The target is a polymerase beta nucleotidyltransferase domain-containing protein from unclassified Candidatus Stahlbacteria, possibly a single domain of it: MKELDKIKREIIETSQSYKPREIWLFGSLLEDFDKARDIDIGISGVDKDFFRLAGRLIGVLKKYGKKVDVIPLDWLWEKEVFMKEVRKGIRLYG

The starting binder is an antibody Fv: VH: QVQLVESGPGLVQPSQSLSITCTVSGFSLKDYPIHWVRQSPGKGLEWLGVIGHEGRRRYNAAFISRLSITKDNSKSQVFFKMNSLQPNDTAVYYCDRENDDTDALAYWGQGTLVTVSA VL: DVLMTQSPLSLPVSLGDQASISCRSSQTFEFLYLRLLVEWYLQKPGQSPKLLIYKSDNRAYGVPDRFSGSGSGTDFTLKISRVEAEDLGVYYCFQILKSQYTFGGGTKLEIK

Here is the predicted structure of the unmutated complex.
């Protein structure tokens, strides 16, 4: 749990200068941190610099030994099942 | 039962516009995105665009200057319009709906063949 | 420009053979984990395309368990453990890349 709070802070701190519209943390990390194999992050409002931000997030978070998924929500607005799963998570920003 | 049926003109002259109507049944059009895909001998399957349930649109960049997708929820119809057709636009045109559980394109119409005369 | 490259373009088989079809994105997206957006379709002669696999490795409803999908990053594979006559047709991979949907060029599975 203390590591989860660190992950949340690091996501926000790494992402702020890119002026995202929303940042979501979702998936199994929120259900069972110790067993979760992935850190799933959804970001909207960062289009032209998305790949740069994603790379920085992966670099910062790989120390936790989990696979980092950074998902461009702007590409997926019509994927309603997927977006519903994202919205079950925590909105970190926006 | 989910159904989509495309209705188009069959034959189009070069540089004219194409209009296709997708009529849907077995679901409420206001609740689902509808995609358009075409299939041609030269390029296979090509995604053309999507209209969301709220009317938001996204188009393939190669077609954005000549493509318009609209709909009328009360008539259960989606309207596809593409301008400035050329012979290489000859294709079978499909409208598609996403699956409730997977977001994948699980429901396809039978398609309508559009031939642009040479 | 983003491409989905399928190989082989044509795959002649005997009934009962194992078949393997590959799909690769032209861009390096391994850090994006776009596997959640990969789909496979089969188009049988005279029919519309039919969904086989979604999220790279999940079988759609009614798809036999001889079909399996796998892969990650930019490389994805569809396997058929024992080809049956009903499996003949053209297989397409499909993925959202950079805000657009892109089909692979297709792989024709046919009896030799």
């Amino acid at each position: 749990m203390k590591e989860l709070d660190k992950i949340k802070r690091e996501i926000i701190e790494t992402s702020q200068s890119y002026k995202p519209r929303e940042i979501w943390l979702f998936g199994s990390l929120l259900e069972d941190f110790d067993k979760a194999r992935d850190i799933d992050i959804g970001i909207s409002g960062v289009d032209k610099d998305f790949f740069r931000l994603a790379g920085r997030l992966i670099g910062v978070l790989k120390k936790y030994g989990k696979k980092v998924d950074v998902i461009p929500l702007d590409w997926l607005w019509e994927k309603e099942v997927f977006m519903k799963e994202v919205r079950k998570g925590i909105r970190l920003y926006g | 039962q989910v159904q989509l049926v495309e209705s188009g003109p069959g034959l189009v002259q070069p540089s004219q516009s194409l209009s296709i109507t997708c009529t849907v049944s077995g679901f409420s059009l206001k609740d689902y995105p509808i995609h358009w895909v075409r299939q041609s001998p030269g390029k296979g399957l090509e995604w053309l665009g999507v209209i969301g349930h709220e009317g938001r649109r996204r188009y393939n960049a190669a077609f954005i200057s000549r493509l318009s997708i609209t709909k009328d929820n009360s008539k259960s119809q989606v309207f596809f319009k593409m301008n400035s057709l050329q012979p290489n636009d000859t294709a079978v045109y499909y409208c598609d709906r996403e699956n409730d559980d997977t977001d994948a394109l699980a429901y396809w119409g039978q398609g309508t063949l559009v031939t642009v005369s040479a | 420009d983003v491409l989905m490259t399928q190989s082989p373009l044509s795959l002649p088989v005997s009934l009962g053979d194992q078949a393997s079809i590959s799909c690769r994105s032209s861009q390096t997206f391994e850090f994006l984990y776009l596997r959640l957006l990969v789909e496979w379709y089969l188009q049988k002669p005279g029919q519309s395309p039919k969904l086989l696999i979604y999220k790279s490795d999940n079988r759609a409803y009614g798809v036999p368990d001889r079909f399996s999908g796998s892969g990650s990053g930019t490389d994805f594979t569809l396997k058929i453990s024992r080809v049956e006559a009903e499996d003949l047709g053209v297989y397409y991979c499909f993925q959202i890349l950079k805000s657009q949907y892109t089909f692979g060029g297709g792989t024709k599975l046919e009896i030799k």

The site takes in a helical face around F51, a strand from K67 to P72, and the stretch from D74 to F82, where aromatic and aliphatic side chains mix with the charged E78, K79 and E80. Binder residues are always marked VH or VL, and unmarked residues are the target's. Numbering is sequential along each chain and follows no antibody scheme. All structures and outcomes here are computed, and none has been measured.

What happens to predicted binding when the binder carries VH D103→M? It probably deteriorates sharply. In the starting design, VH D103 in CDR-H3 lies against K79 and V81 and hydrogen bonds to the backbone of E80, V81 and F82. With methionine, the complex cannot be modelled reliably. A carboxylate is well suited to gathering backbone NH groups, and methionine presumably cannot replace that anchor.

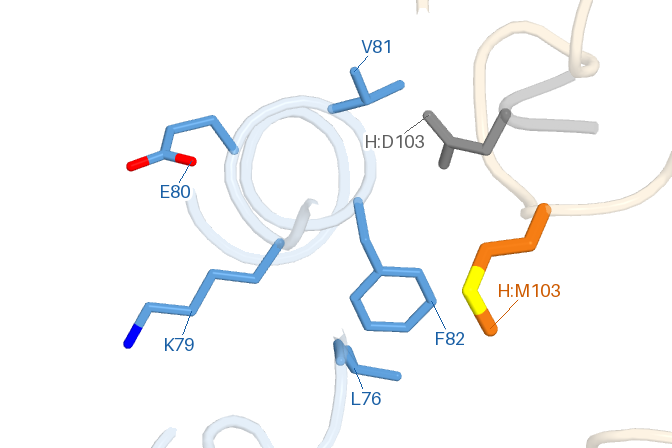
VH D103→M beside K79, E80, V81 and F82, with the old side chain gray, the new one orange and the target's residues blue. In every panel, a dashed line is a polar contact in that particular model; the text follows the consensus of the predictions, so the two can differ.

What does VH R58→L do to the strength of the complex? It is predicted to weaken it greatly. This CDR-H2 arginine forms a salt bridge with E78 and a hydrogen bond to the W75 backbone. Leucine can make neither, which probably explains why the variant finds no convincing placement on the target.

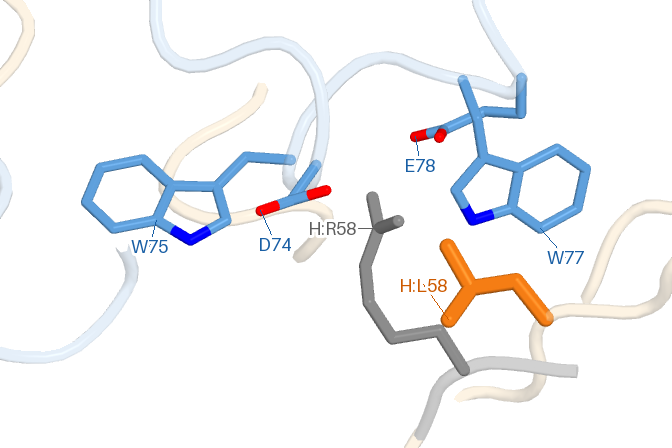
VH R58→L with D74, W75, W77 and E78.

Do VL L34→V and VL S99→W together affect how the binder binds? They seem to: predicted binding is far weaker. VL L34 in CDR-L1 only grazes W75, while VL S99 in CDR-L3 rests against it. The variant gives no trustworthy structure. A tryptophan may be too bulky for the serine's place, but this trial cannot separate the two mutations.

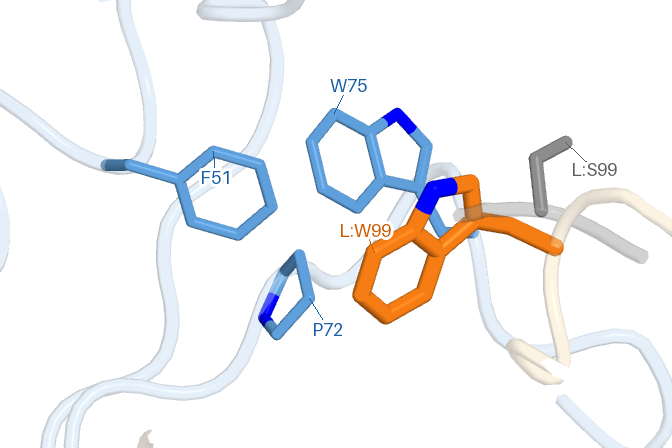
VL S99→W with F51, P72 and W75.

After VL E39→V, does the binder bind more or less avidly? Much less avidly, the prediction suggests. VL E39, at the end of CDR-L1, makes only glancing contact with K79, and with valine the binding arrangement becomes uncertain. So light a contact hardly explains the loss. The acid may offset the lysine's charge or support the neighboring binder loops.

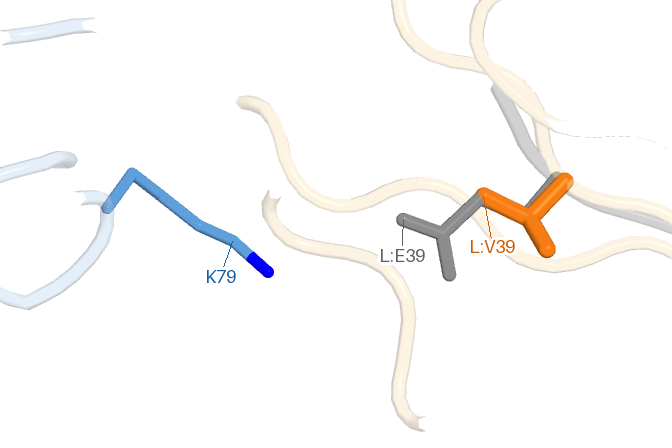
VL E39→V near K79, with the variant laid onto the earlier design's pose.

How does binding fare with VH D101→E and VL L32→S? It is predicted to improve. VH 101 in CDR-H3 just brushes V81 with either acid. In CDR-L1, VL L32 lies against F50 and F51, whereas the serine sits by K67 and hydrogen bonds to D69, and VL Y33 now reaches I71. A small polar residue may let the loop settle along the strand, though neither mutation is tested alone. Both are carried forward in the best design so far.

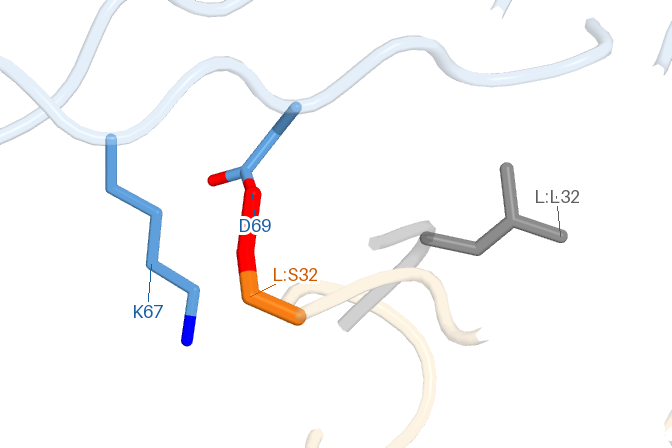
VL L32→S with K67 and D69, with the old binder laid onto the new pose.

What do VH G52→T and VH R57→K do to the strength of the complex? They weaken it in the model. Both CDR-H2 positions start at the fringe of W77. The lysine stays there, while the threonine presses against W77 and E78. Other polar contacts appear, but VH V50 loses W77, VH E98 loses its close contact with E78, and VL S99 loses W75. Adding a side chain at the glycine may displace its neighbors, although the lysine could also contribute.

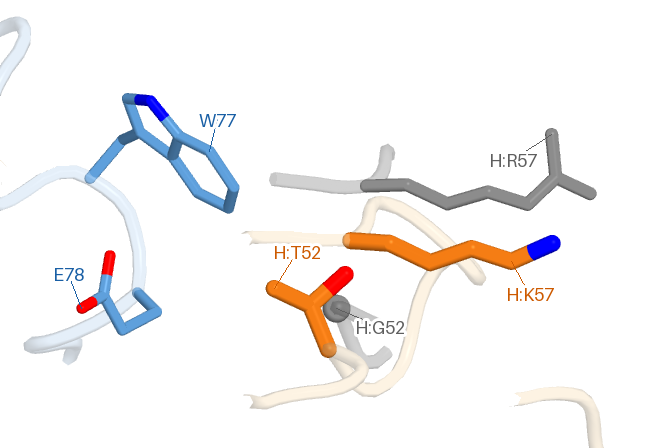
VH G52→T and VH R57→K with W77 and E78.

Does VL Y33→W affect how the binder binds? It seems to: predicted binding improves. The tyrosine contacts I71, while the tryptophan spreads over D69, I71, P72, L76 and F82. Its main chain hydrogen bonds to D69, and it also hydrogen bonds to the V70 backbone. The larger indole plausibly fills this mostly nonpolar patch better and offers an NH to the strand edge. The mutation joins the best design so far.

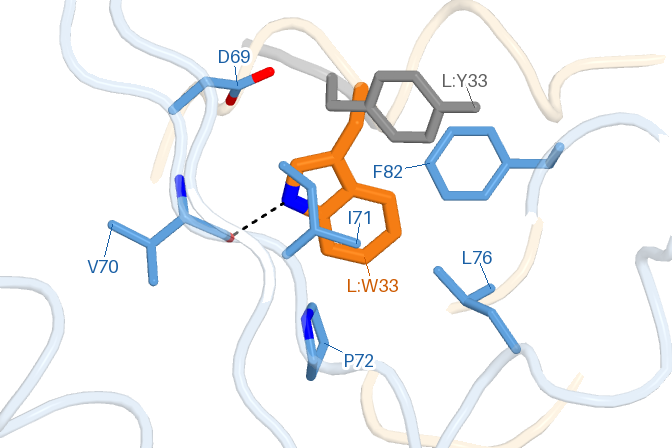
VL Y33→W among D69, V70, I71, P72, L76 and F82.

After VH R56→F, is binding more or less avid? Far less avid, by the prediction. VH R56 in CDR-H2 lies against W77, close to the like charge of R21. Phenylalanine would remove that repulsion, yet no dependable complex emerges. The contacts leave the reason open, though arginine's flexibility or its attraction to an aromatic ring may matter.

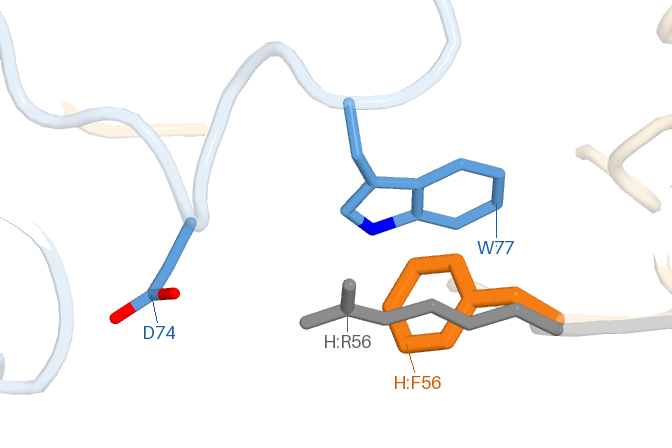
VH R56→F near D74 and W77, with the variant laid onto the earlier design's pose.

What happens to binding when the binder carries VL F31→Y? It probably stays level. The CDR-L1 phenylalanine contacts F51 and A54, and tyrosine keeps only F51. The ring appears to do much the same job, with no partner for the added hydroxyl. The best design so far keeps phenylalanine.

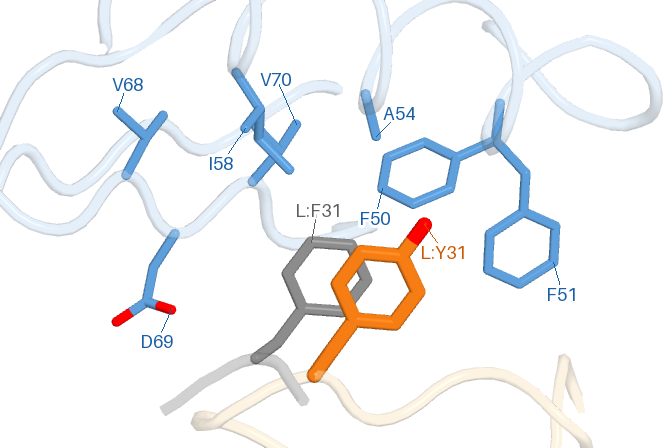
VL F31→Y with F51, A54, I58 and the strand from V68 to V70.

What does VH R58→L paired with VL S32→E do to the complex? It weakens it greatly in the prediction. The leucine gives up the E78 salt bridge and the W75 contacts, and merely skims W77. The glutamate trades serine's hydrogen bonds to D69 for a salt bridge with K67. Since VH R58→L was already damaging alone, it probably accounts for much of the loss, and the glutamate's own effect is unclear.

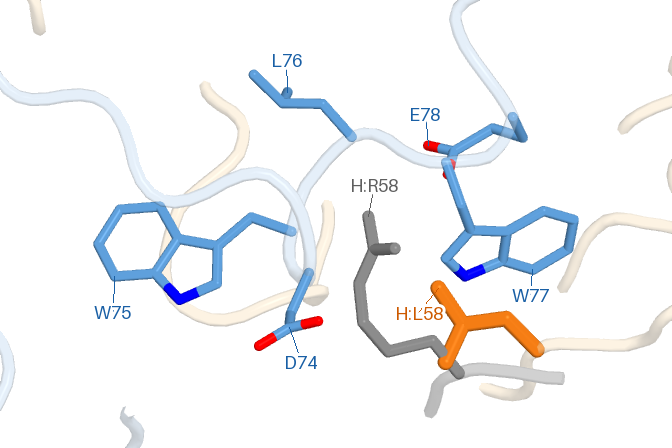
VH R58→L with the stretch from D74 to E78.

Do VH R58→K and VH E101→D affect how the binder binds? They don't appear to, as predicted binding is about the same. Lysine keeps the E78 salt bridge and the hydrogen bond to the W75 backbone, while leaning on W77 instead of W75. Set beside leucine, this suggests that the position needs a positively charged hydrogen bond donor. VH 101 remains at the edge of V81, and its reversion hints that the earlier gain owed more to VL S32. Neither mutation is kept.

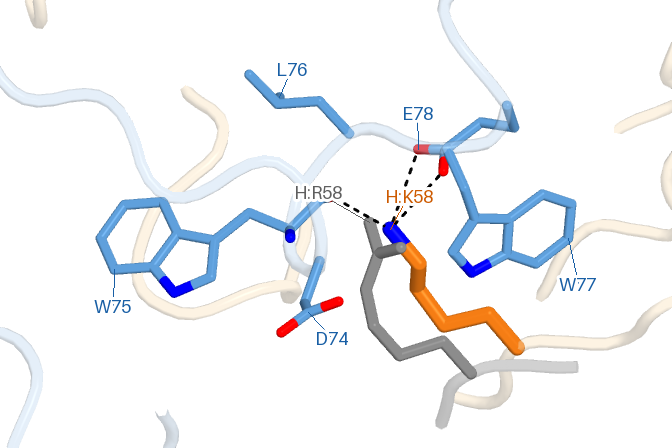
VH R58→K with the stretch from D74 to E78.

After VH H53→T and VL I96→L, does the binder bind more or less avidly? More avidly, the model suggests. In CDR-H2, threonine preserves histidine's hydrogen bond to E80 and also nestles against that residue. In CDR-L3, leucine keeps L76 and exchanges W75 for K79, while VL L97 takes up W75. VL S32 gains a hydrogen bond to K67, although K79 loses contacts elsewhere, including its salt bridge with VH E98. A closer fit may outweigh those losses, but the credit cannot be divided. Both mutations enter the best design so far.

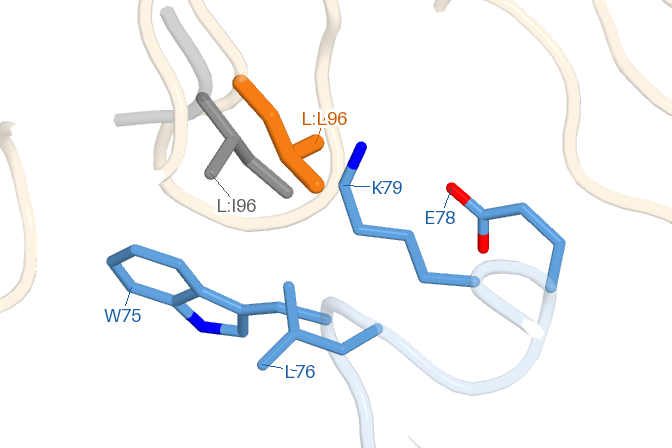
VL I96→L with W75, L76, E78 and K79.

How does binding respond to VL F31→Q and VL R35→N? It probably stays level. Glutamine replaces the ring's contacts with F51 and A54 by hydrogen bonds to the backbone of V68 and V70. VL 35 has no lasting contact with the target either way. Polar bonds to the strand may compensate for the lost nonpolar contact, and the pair is not adopted.

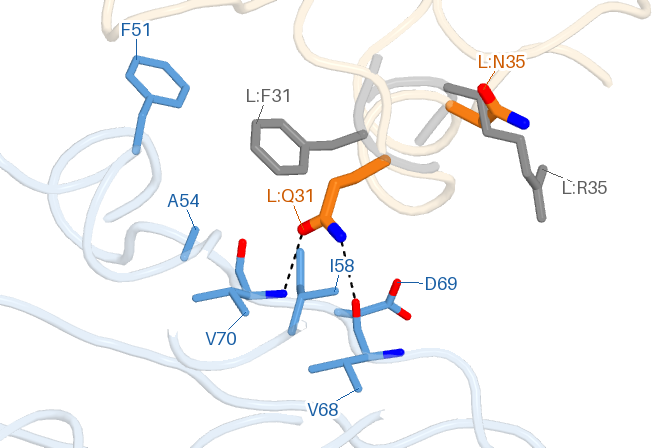
VL F31→Q and VL R35→N with F51, A54, V68 and V70.

What do VL W33→Y and VL L96→A do to the strength of the complex? They are predicted to weaken it severely. Tyrosine retains I71 and P72 but loses D69, W75 and the hydrogen bond to the V70 backbone. Alanine lets go of L76 and scarcely reaches K79. Both side chains shrink, probably leaving gaps at the interface. The earlier comparison favors tryptophan at VL 33, but the alanine's share of this loss is unknown.

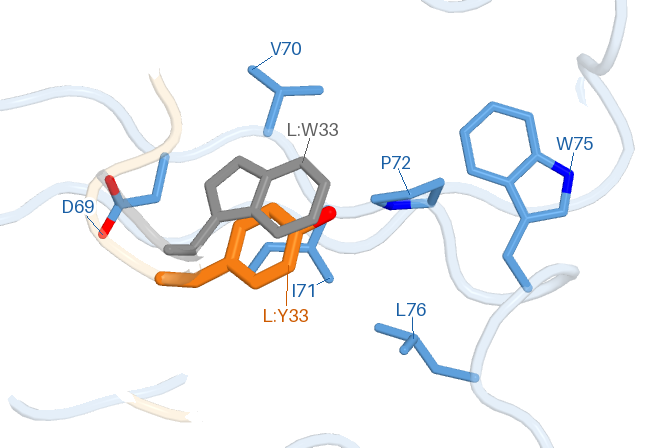
VL W33→Y with D69, V70, I71, P72, W75 and L76.

Does VL L37→F affect how the binder binds? It doesn't appear to in the prediction. Like leucine, phenylalanine at this CDR-L1 position contacts L76 and K79, and it also reaches F82. The salt bridge from VH E98 to K79 returns, but VL W33 loses D69 and VL L96 loses K79. The ring seems to fit, with gains and losses roughly cancelling, so leucine stays.

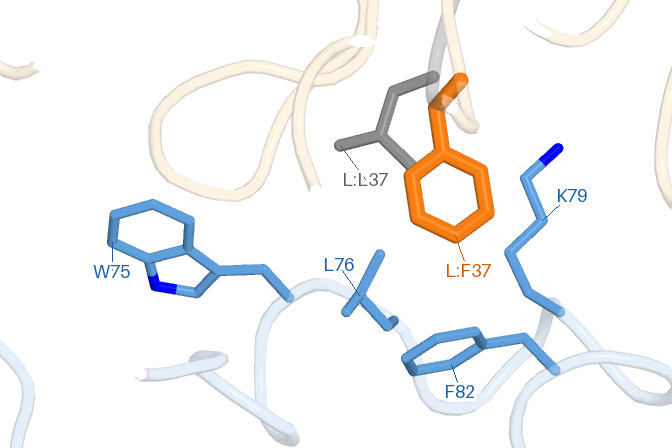
VL L37→F with W75, L76, K79 and F82.

After VH D100→S and VL F29→Y, is binding more or less avid? Less avid, the prediction suggests. VH 100 in CDR-H3 stays on the margin of V81, and either ring at VL 29 in CDR-L1 lies against F51. Elsewhere, salt bridges form from VH R56 to D74 and from VL E39 to K79, while VL L37 and VL L96 lose K79. These shifts do not clearly explain the decline or point to either mutation.

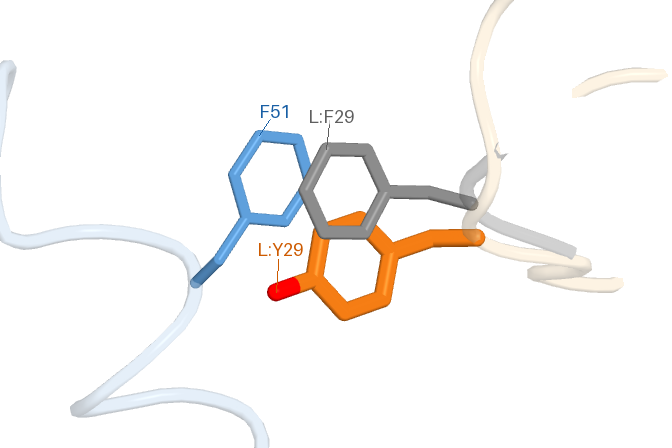
VL F29→Y beside F51.

What happens to binding when the binder carries VH T102→R? It probably deteriorates a great deal. The CDR-H3 threonine has only slight contact with V81, whereas arginine reaches E80 and forms a salt bridge. Meanwhile, VH P33 and VH T53 lose their close fit with E80, and VH V50 loses E78. The long side chain may pull this acidic stretch from its seat, costing more than the new bridge provides.

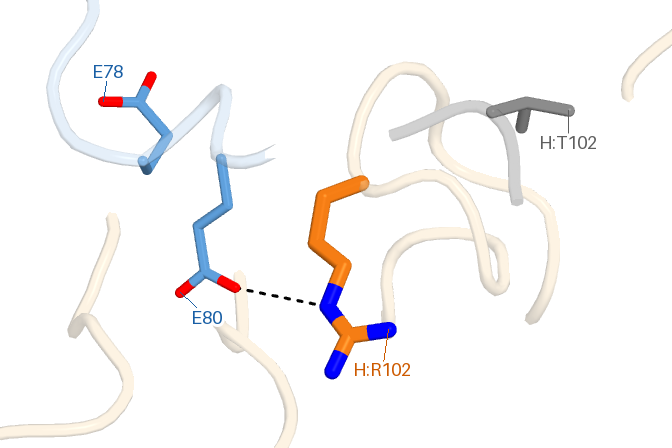
VH T102→R with E78 and E80, with the old binder laid onto the new pose.

The best design overall carries VH H53→T, VH D101→E, VL L32→S, VL Y33→W and VL I96→L. It is predicted to bind far better than the start, with a confidently modelled interface: VH: QVQLVESGPGLVQPSQSLSITCTVSGFSLKDYPIHWVRQSPGKGLEWLGVIGTEGRRRYNAAFISRLSITKDNSKSQVFFKMNSLQPNDTAVYYCDRENDETDALAYWGQGTLVTVSA VL: DVLMTQSPLSLPVSLGDQASISCRSSQTFEFSWLRLLVEWYLQKPGQSPKLLIYKSDNRAYGVPDRFSGSGSGTDFTLKISRVEAEDLGVYYCFQLLKSQYTFGGGTKLEIK

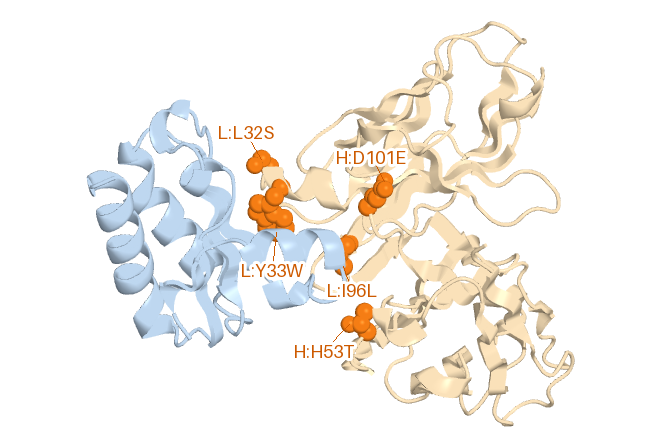
The whole final complex, with the target pale blue, the binder pale orange and the side chains that differ from the start as orange spheres.

What does this target want from a binder? The predictions favor polar anchors on the stretch from W75 to F82: aspartate at VH 103 for the backbone of E80 to F82, and arginine or lysine at VH 58 for E78 and the W75 backbone. They also favor keeping VH R56 against W77 and VL E39 near K79. The best design adds a compact hydrogen bonding residue, VH T53, at E80.

On the VL side, they favor tryptophan at VL 33 over I71 and P72, probably with a small polar residue at VL 32 for K67 and D69. Substantial nonpolar side chains at VL 37 and VL 96 cover L76 and K79. VL 31 tolerates either an aromatic ring or, in the pairing tried, glutamine.

The predictions argue against nonpolar replacements for the charged residues at VH 56, VH 58, VH 103 and VL 39, against arginine at VH 102, and against shrinking VL 33 and VL 96 together. Added bulk at VH 52 or VL 99 is suspect, though each was tried only in a pair. A new salt bridge is a poor guide by itself when it comes at the expense of the surrounding fit.